Binding a SET domain-containing protein-lysine N-methyltransferase with a helical minibinder

A phenylalanine on a short helix is the landmark of this site on a SET domain-containing protein-lysine N-methyltransferase. A leucine lies one turn along, and the surrounding surface mixes greasy side chains with glutamates and a lysine. The structures and outcomes described here are all model predictions, untested by experiment.

The target, possibly one domain of the full protein: MEIKNLSLIYPKVYISKSRFGKGLFAAKNIIKNQVILNFTGKVITFNEVLAKGEQEANALQIDTMEYIDLQEPGVFGNHSCNPNAGIVNSNILIALNDIAQDEEIFYDYSTTMSEKLWTMKCSCGSSICRGVVKDFHYLPTDIKAKYLNQDLRTSNGEMNHEGTKDTKGRGFQRVPA

The starting binder, 73 residues long: NSERERRRREMETLREKLSIIKKHMKKMRKEHEENDDDEDDEDRQREDARYFQRMKRLNRMVDFLEAQLKELQ

Here is the predicted structure of the unmutated complex.
Amino acid sequence: MEIKNLSLIYPKVYISKSRFGKGLFAAKNIIKNQVILNFTGKVITFNEVLAKGEQEANALQIDTMEYIDLQEPGVFGNHSCNPNAGIVNSNILIALNDIAQDEEIFYDYSTTMSEKLWTMKCSCGSSICRGVVKDFHYLPTDIKAKYLNQDLRTSNGEMNHEGTKDTKGRGFQRVPA
Amino acid sequence: NSERERRRREMETLREKLSIIKKHMKKMRKEHEENDDDEDDEDRQREDARYFQRMKRLNRMVDFLEAQLKELQ
Repeated sequence: MEIKNLSLIYPKVYISKSRFGKGLFAAKNIIKNQVILNFTGKVITFNEVLAKGEQEANALQIDTMEYIDLQEPGVFGNHSCNPNAGIVNSNILIALNDIAQDEEIFYDYSTTMSEKLWTMKCSCGSSICRGVVKDFHYLPTDIKAKYLNQDLRTSNGEMNHEGTKDTKGRGFQRVPA
Repeated sequence: NSERERRRREMETLREKLSIIKKHMKKMRKEHEENDDDEDDEDRQREDARYFQRMKRLNRMVDFLEAQLKELQ
């Protein structure tokens, strides 16, 4: 996989050094609610996630037993407890506010975690840093409400908790319940 | 009815994940025991540390899944 092809496919982002190793950065100004990128990669099973060992954190859950083994550039999106980006429709990263060129793009990993299987120590430096990143279920009530108002991904692994969602209708026209 | 069916499917998914994790842990224990030989002490210590950290994490996953099953039952 050649890195140079990424700018043709993902014109809004580039990969550069972050304090967490590598990070995802805005290649141009991005306006609130614009799509930043679609997460891509091979769809793998839960057993395949376990086999990745320490790299299992690079898998993005898209259904109860299905994950995307994230590839570049999306795999380099880092966590913040005060994010400037969020995930909608399981695999689409959108801007939560205007993001200036060269600003690092962060999303809240808690919005992608619904299995209660994973925690991460956090030192993102935000004034609202939670110290430990846990599943969406454990988020403070006001934070949950904020993310729900932004239509962020709250249905990772919990798609079966919203009995009104029609998973057969993913290629179907969206109709409010 | 449809809530009961949803709960049943959730429990089956949790049981499947538990089975997968436990099988994975069993394989890891067996492989770890087979590698307990004349390796360099430093290499063995590093591998032991990795193994125990991974097993601790997998055991935590088992605990979480079992707690979720108990709540649904």

The binder's first helix lies against target F46, N47, L50 and M65, while its second runs from target L50 and E56 to K116, L117 and W118. Each trial makes one or more swaps in the binder and is compared with the baseline, the best design up to that point.

1. The swap I21T replaces a first-helix isoleucine that rests against target F46 and L50. Computed binding goes up, and T21 joins the baseline. The threonine only grazes those residues, but binder M61 now reaches target L50. The smaller side chain may leave room for the second helix to settle against this hydrophobic patch.

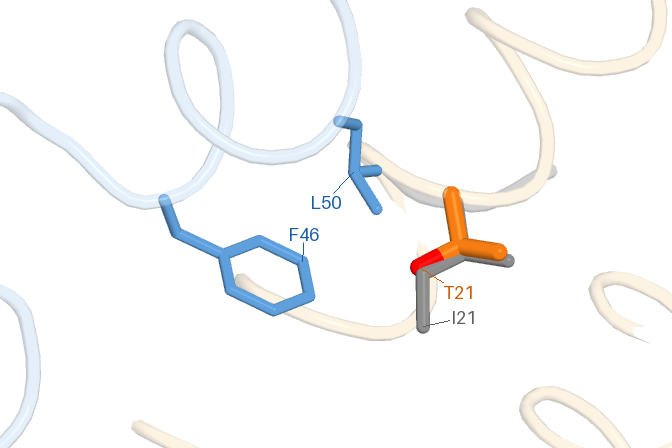
I21T beside target F46 and L50, with the old side chain gray, the new one orange and target residues blue. Each close-up shows one of several predicted models, with close polar atoms joined by dashes; only those that persist from model to model count as bonds in the text.

2. T13V and Q68R are made together. Binder T13 touches target M65, and in the baseline Q68 hydrogen-bonds to the backbone of target E115 and leans on K116. The pair is predicted to weaken binding and is dropped. V13 keeps the M65 contact, and binder F64 gains one with K116. R68, however, loses the hydrogen bond and brings a positive charge close to that lysine, making it the likelier cause.

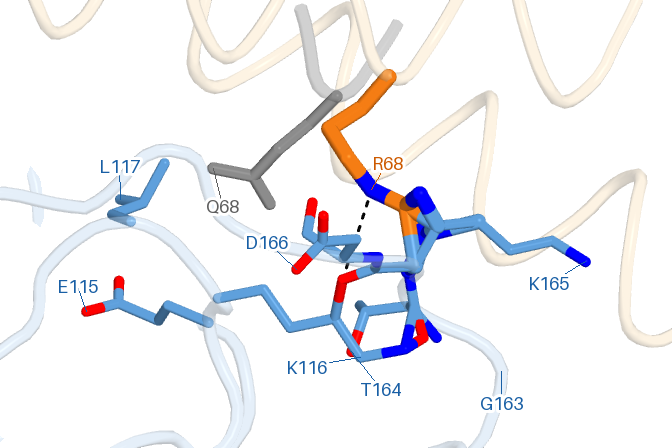
Q68R near target E115, K116 and L117.

3. S2T alters the start of the first helix, where the serine makes no lasting contact with the target. Computed binding is essentially unchanged, so S2 stays. The threonine also remains free of the target, leaving its extra methyl group nothing to engage.

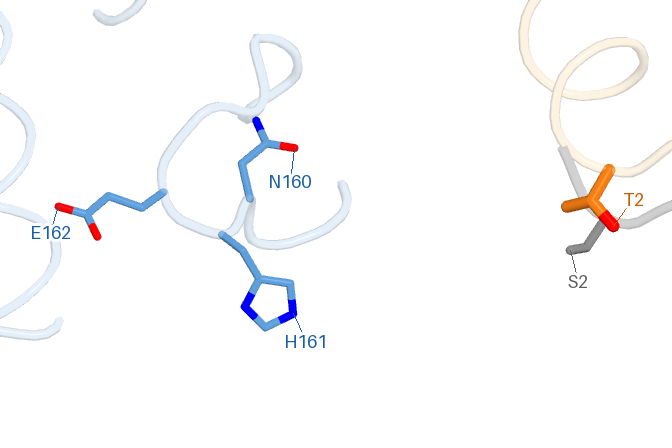
S2T with target N160, H161 and E162.

4. F52E and R57H both fall in the second helix. Binder F52 has no steady partner, whereas R57 forms a salt bridge with target E56, hydrogen-bonds to the L117 backbone and touches W118, but also sits near the like charge of R174. This variant comes out ahead in the prediction, and both swaps are carried forward. E52 remains off the interface, while H57 lies against target E56 and hydrogen-bonds to it. Histidine plausibly keeps a polar link to the glutamate while relieving repulsion from R174, though a contribution from E52 cannot be excluded.

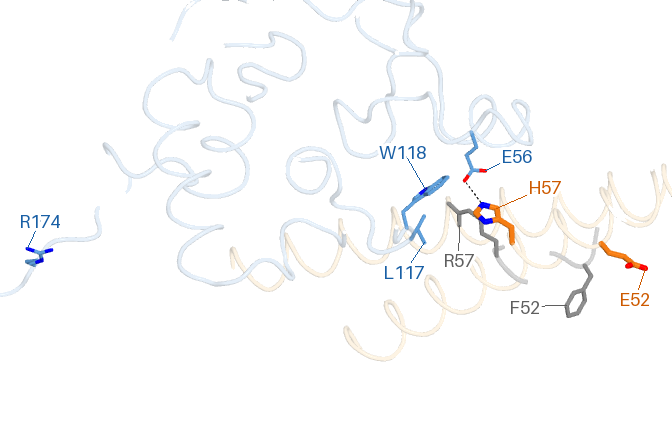
R57H and F52E, with target E56, L117, W118 and R174.

5. R54F, M61I and Q68E change the second helix along its length. Binder R54 hydrogen-bonds to the backbone of target L50 and G53 and pairs with E56; M61 covers target F46 and L50; Q68 holds the E115 backbone. The variant is predicted to bind far worse and is discarded. The pose shifts, with F54 lying on target L50, A51 and G53, I61 turning to W118, and binder T21 settling on L50. E68 retains only its K116 contact. Neither phenylalanine nor charged glutamate has a side-chain hydrogen-bond donor, so lost polar anchoring probably contributes.

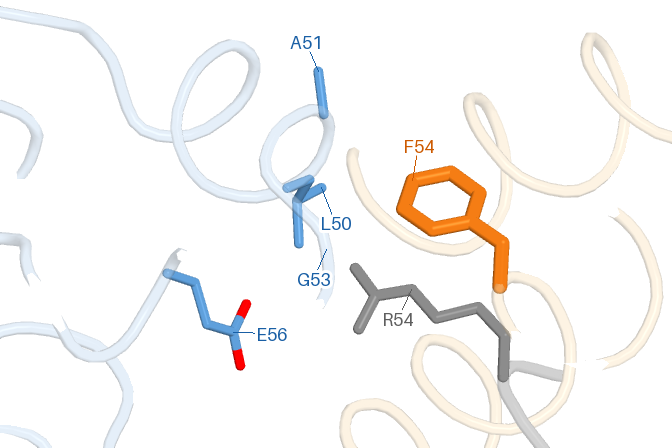
R54F beside target L50, A51, G53 and E56.

6. E16M and F64I replace binder residues that touch target M65 and L117, respectively. The prediction hardly moves, and neither swap is kept. I64 still meets L117, M16 has no steady partner, and binder H57 no longer nestles against target E56. Position 64 apparently does not need an aromatic ring.

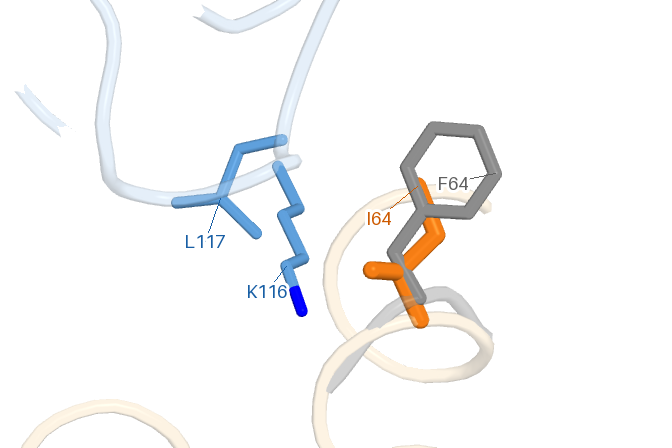
F64I near target K116 and L117.

7. This trial combines E16Q, K17Q and L65Y. Binder E16 touches target M65, and binder L65 touches L117. K17 lies across target F46 and M65, hydrogen-bonds to the T64 backbone and forms a salt bridge with E115. Computed binding goes down sharply, and the baseline stands. The variant has no reliably predicted placement, so its contacts cannot be read. Losing the lysine's charge or crowding L117 with tyrosine could each be responsible.

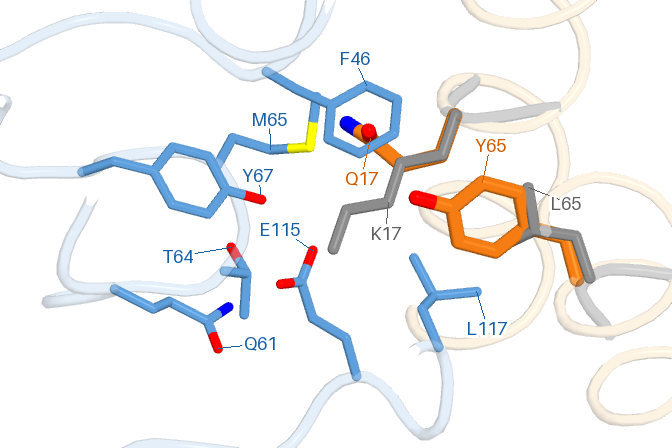
K17Q and L65Y laid onto the earlier design's pose, with target F46, T64, M65, E115 and L117.

8. S2T is tried on the current baseline, where the serine is still clear of the target. Predicted binding again stays level, and the serine is retained. T2 finds no steady partner, consistent with a position outside the interface.

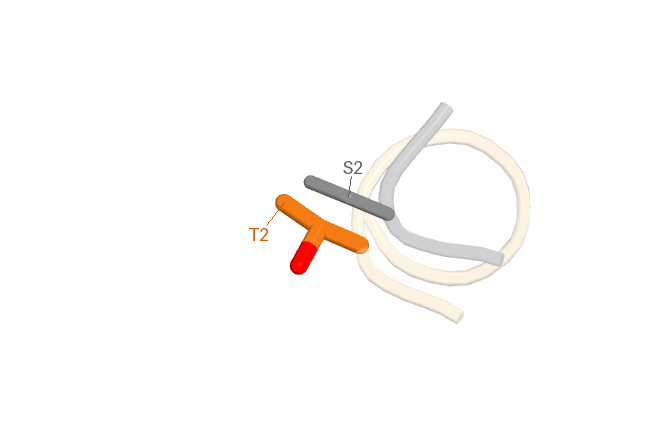
S2T with the old binder laid onto the new pose, where no target residue is close enough to be drawn.

9. K17R and I20L are conservative swaps, one at the lysine linking target T64 and E115, the other at an isoleucine resting on target F46 and N47. Together they are computed to be unfavorable and are set aside. L20 keeps the same partners. R17 retains F46, M65 and the T64 hydrogen bond, but touches E115 without a salt bridge. Elsewhere, binder H24 gains a hydrogen bond to the target L50 backbone, and H57 loses its packing on E56. The missing salt bridge suggests that geometry matters as well as charge, although leucine's different shape may also count.

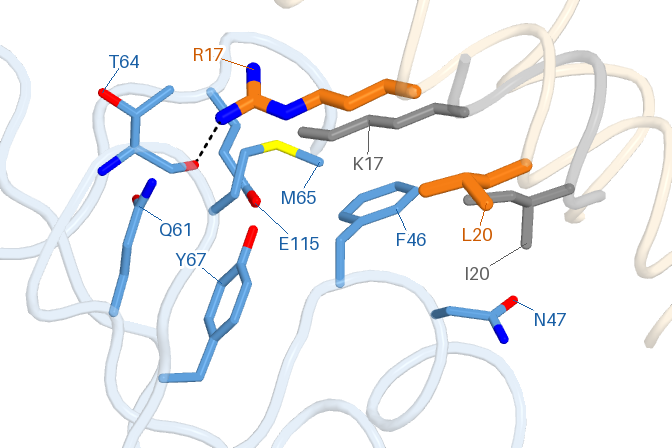
K17R and I20L beside target F46, N47, T64, M65 and E115.

10. The swaps are I20D, T21R and F64M. Binder I20 sits on target F46 and N47, T21 brushes F46 and L50, and F64 meets L117. The combination falls far behind in the prediction and is rejected. No dependable pose emerges, so contacts offer no explanation. Placing charged groups against the hydrophobic F46 patch is a plausible cost, since they would have to give up surrounding water.

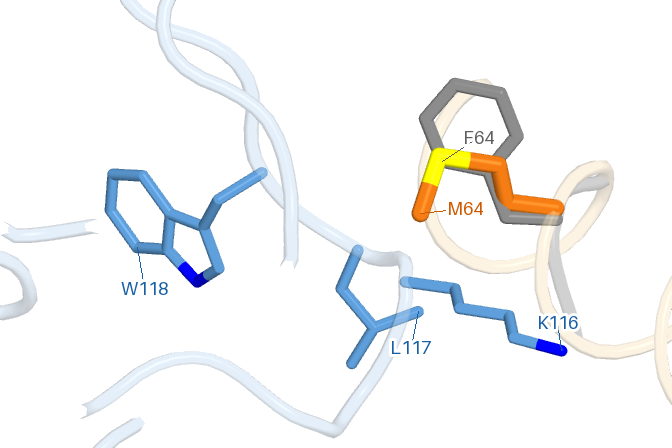
F64M laid onto the earlier design's pose, near target K116, L117 and W118.

11. T13I replaces the binder threonine that touches target M65. Computed binding is about the same, and T13 remains. The isoleucine contacts target T64 instead, apparently trading one peripheral contact for another of similar value.

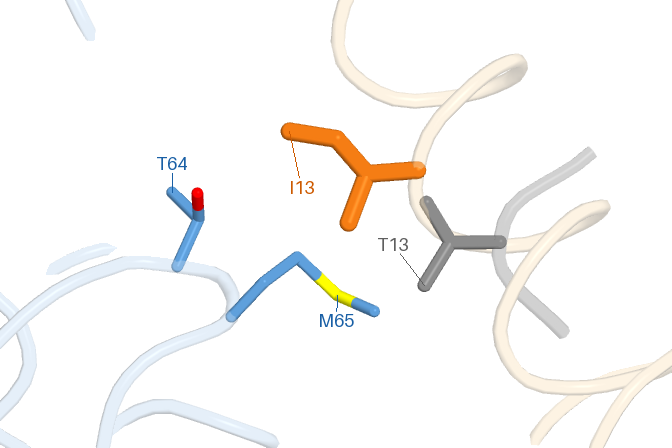
T13I beside target T64 and M65.

12. Q45E, D48T and F64S are introduced in the second helix. Binder Q45 and D48 have no stable target contacts, while F64 rests on L117. The set is predicted to strengthen binding and enters the baseline. E45 and T48 stay off the interface. S64 hydrogen-bonds to the backbone of target K116, and binder M61 extends to L117, although H57 loses its packing on E56. The serine may add a polar anchor while freeing room for the methionine, but no trial separates it from the other swaps.

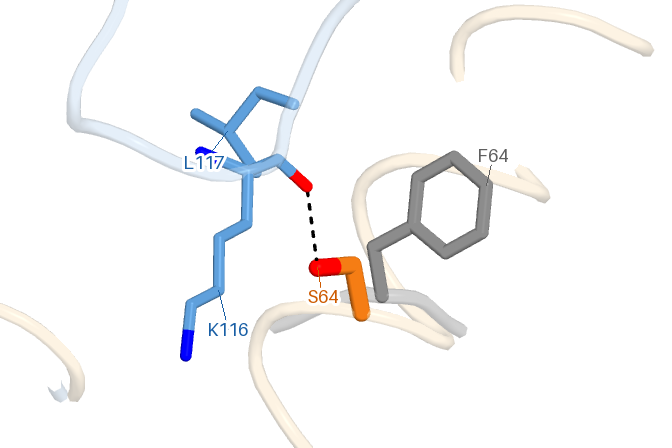
F64S beside target K116 and L117.

13. R50Y, R54N and Q68E come together. Binder R50 skims target E54; binder R54 grips target E56 and the L50 and G53 backbone; Q68 bonds to the E115 backbone. The computed effect is strongly unfavorable, and none is adopted. Y50 now lies against target E54, but N54 scarcely reaches G53 and E68 only brushes K116. The added aromatic contact seems unable to repay the lost polar bonds, with asparagine probably too short to stand in for arginine.

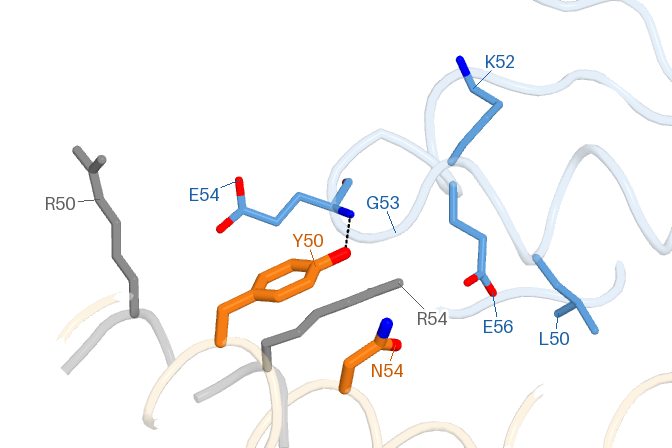
R54N and R50Y near target L50, G53, E54 and E56.

14. T21S, R54S and M61L alter the binder residues around target L50. T21 lightly touches F46 and L50, R54 ties the L50 and G53 backbone to E56, and M61 spans F46, L50 and L117. The variant is predicted to bind much worse, so the baseline holds. S21 behaves like threonine, but S54 loses steady contact, and L61 meets only target L117 and W118. As with isoleucine in trial 5, a branched residue at 61 leaves F46 and L50, though in both cases the loss of R54 could explain the decline.

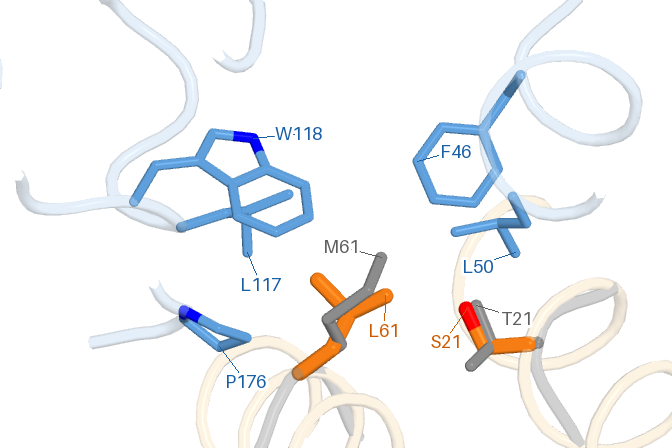
M61L and T21S, with the old binder laid onto the new pose, near target F46, L50, L117 and W118.

15. E16N, K17A and Q68L replace the binder glutamate touching target M65, the lysine bonded to T64 and E115, and the glutamine bonded to the E115 backbone. Computed binding goes down steeply, and the swaps are not retained. N16 has no steady contact, A17 keeps only F46, and L68 keeps only K116. Binder M61 also loses L117, and S64 its hydrogen bond. Removing the polar links to E115 from both helices probably loosens this whole side of the interface.

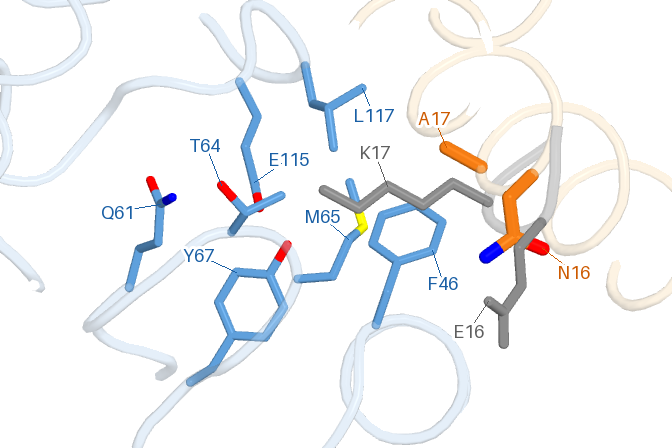
K17A and E16N near target F46, T64, M65 and E115.

The best design overall is that of trial 12, carrying I21T, Q45E, D48T, F52E, R57H and F64S. It is predicted to bind far better than the starting binder, with a confidently modelled interface.

Its sequence: NSERERRRREMETLREKLSITKKHMKKMRKEHEENDDDEDDEDRERETARYEQRMKHLNRMVDSLEAQLKELQ

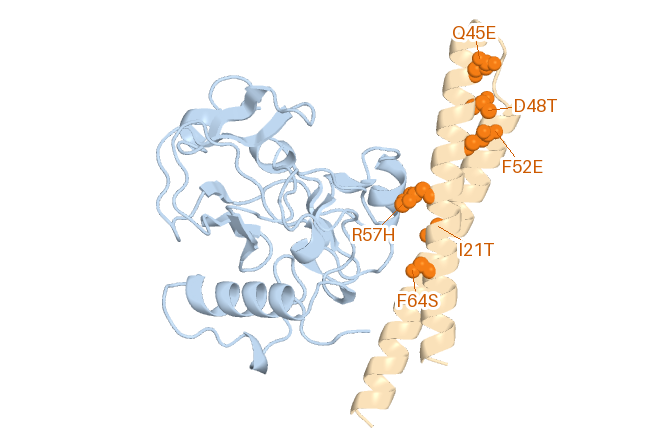
The final complex, with the target pale blue, the binder pale orange and side chains that differ from the start as orange spheres.

The predictions favor a hydrophobic center held by well-placed polar bonds. At the center, binder I20 meets target F46, H24 meets L50, a flexible M61 spans F46, L50 and L117, and L65 rests on L117, with a modest threonine at 21. Around it, the favored residues are lysine at 17 for target T64 and E115, arginine at 54 for E56 and the L50 and G53 backbone, and glutamine at 68 for the E115 backbone. Every variant replacing one of these comes out behind in the prediction, though always alongside other swaps. The best design also uses compact hydrogen-bonding residues, H57 toward target E56 and S64 toward the K116 backbone, while binder positions 2, 13 and 16 appear more tolerant. The predictions argue against removing the polar anchors, placing charges against target F46, or bringing positive side chains close to target K116 or R174.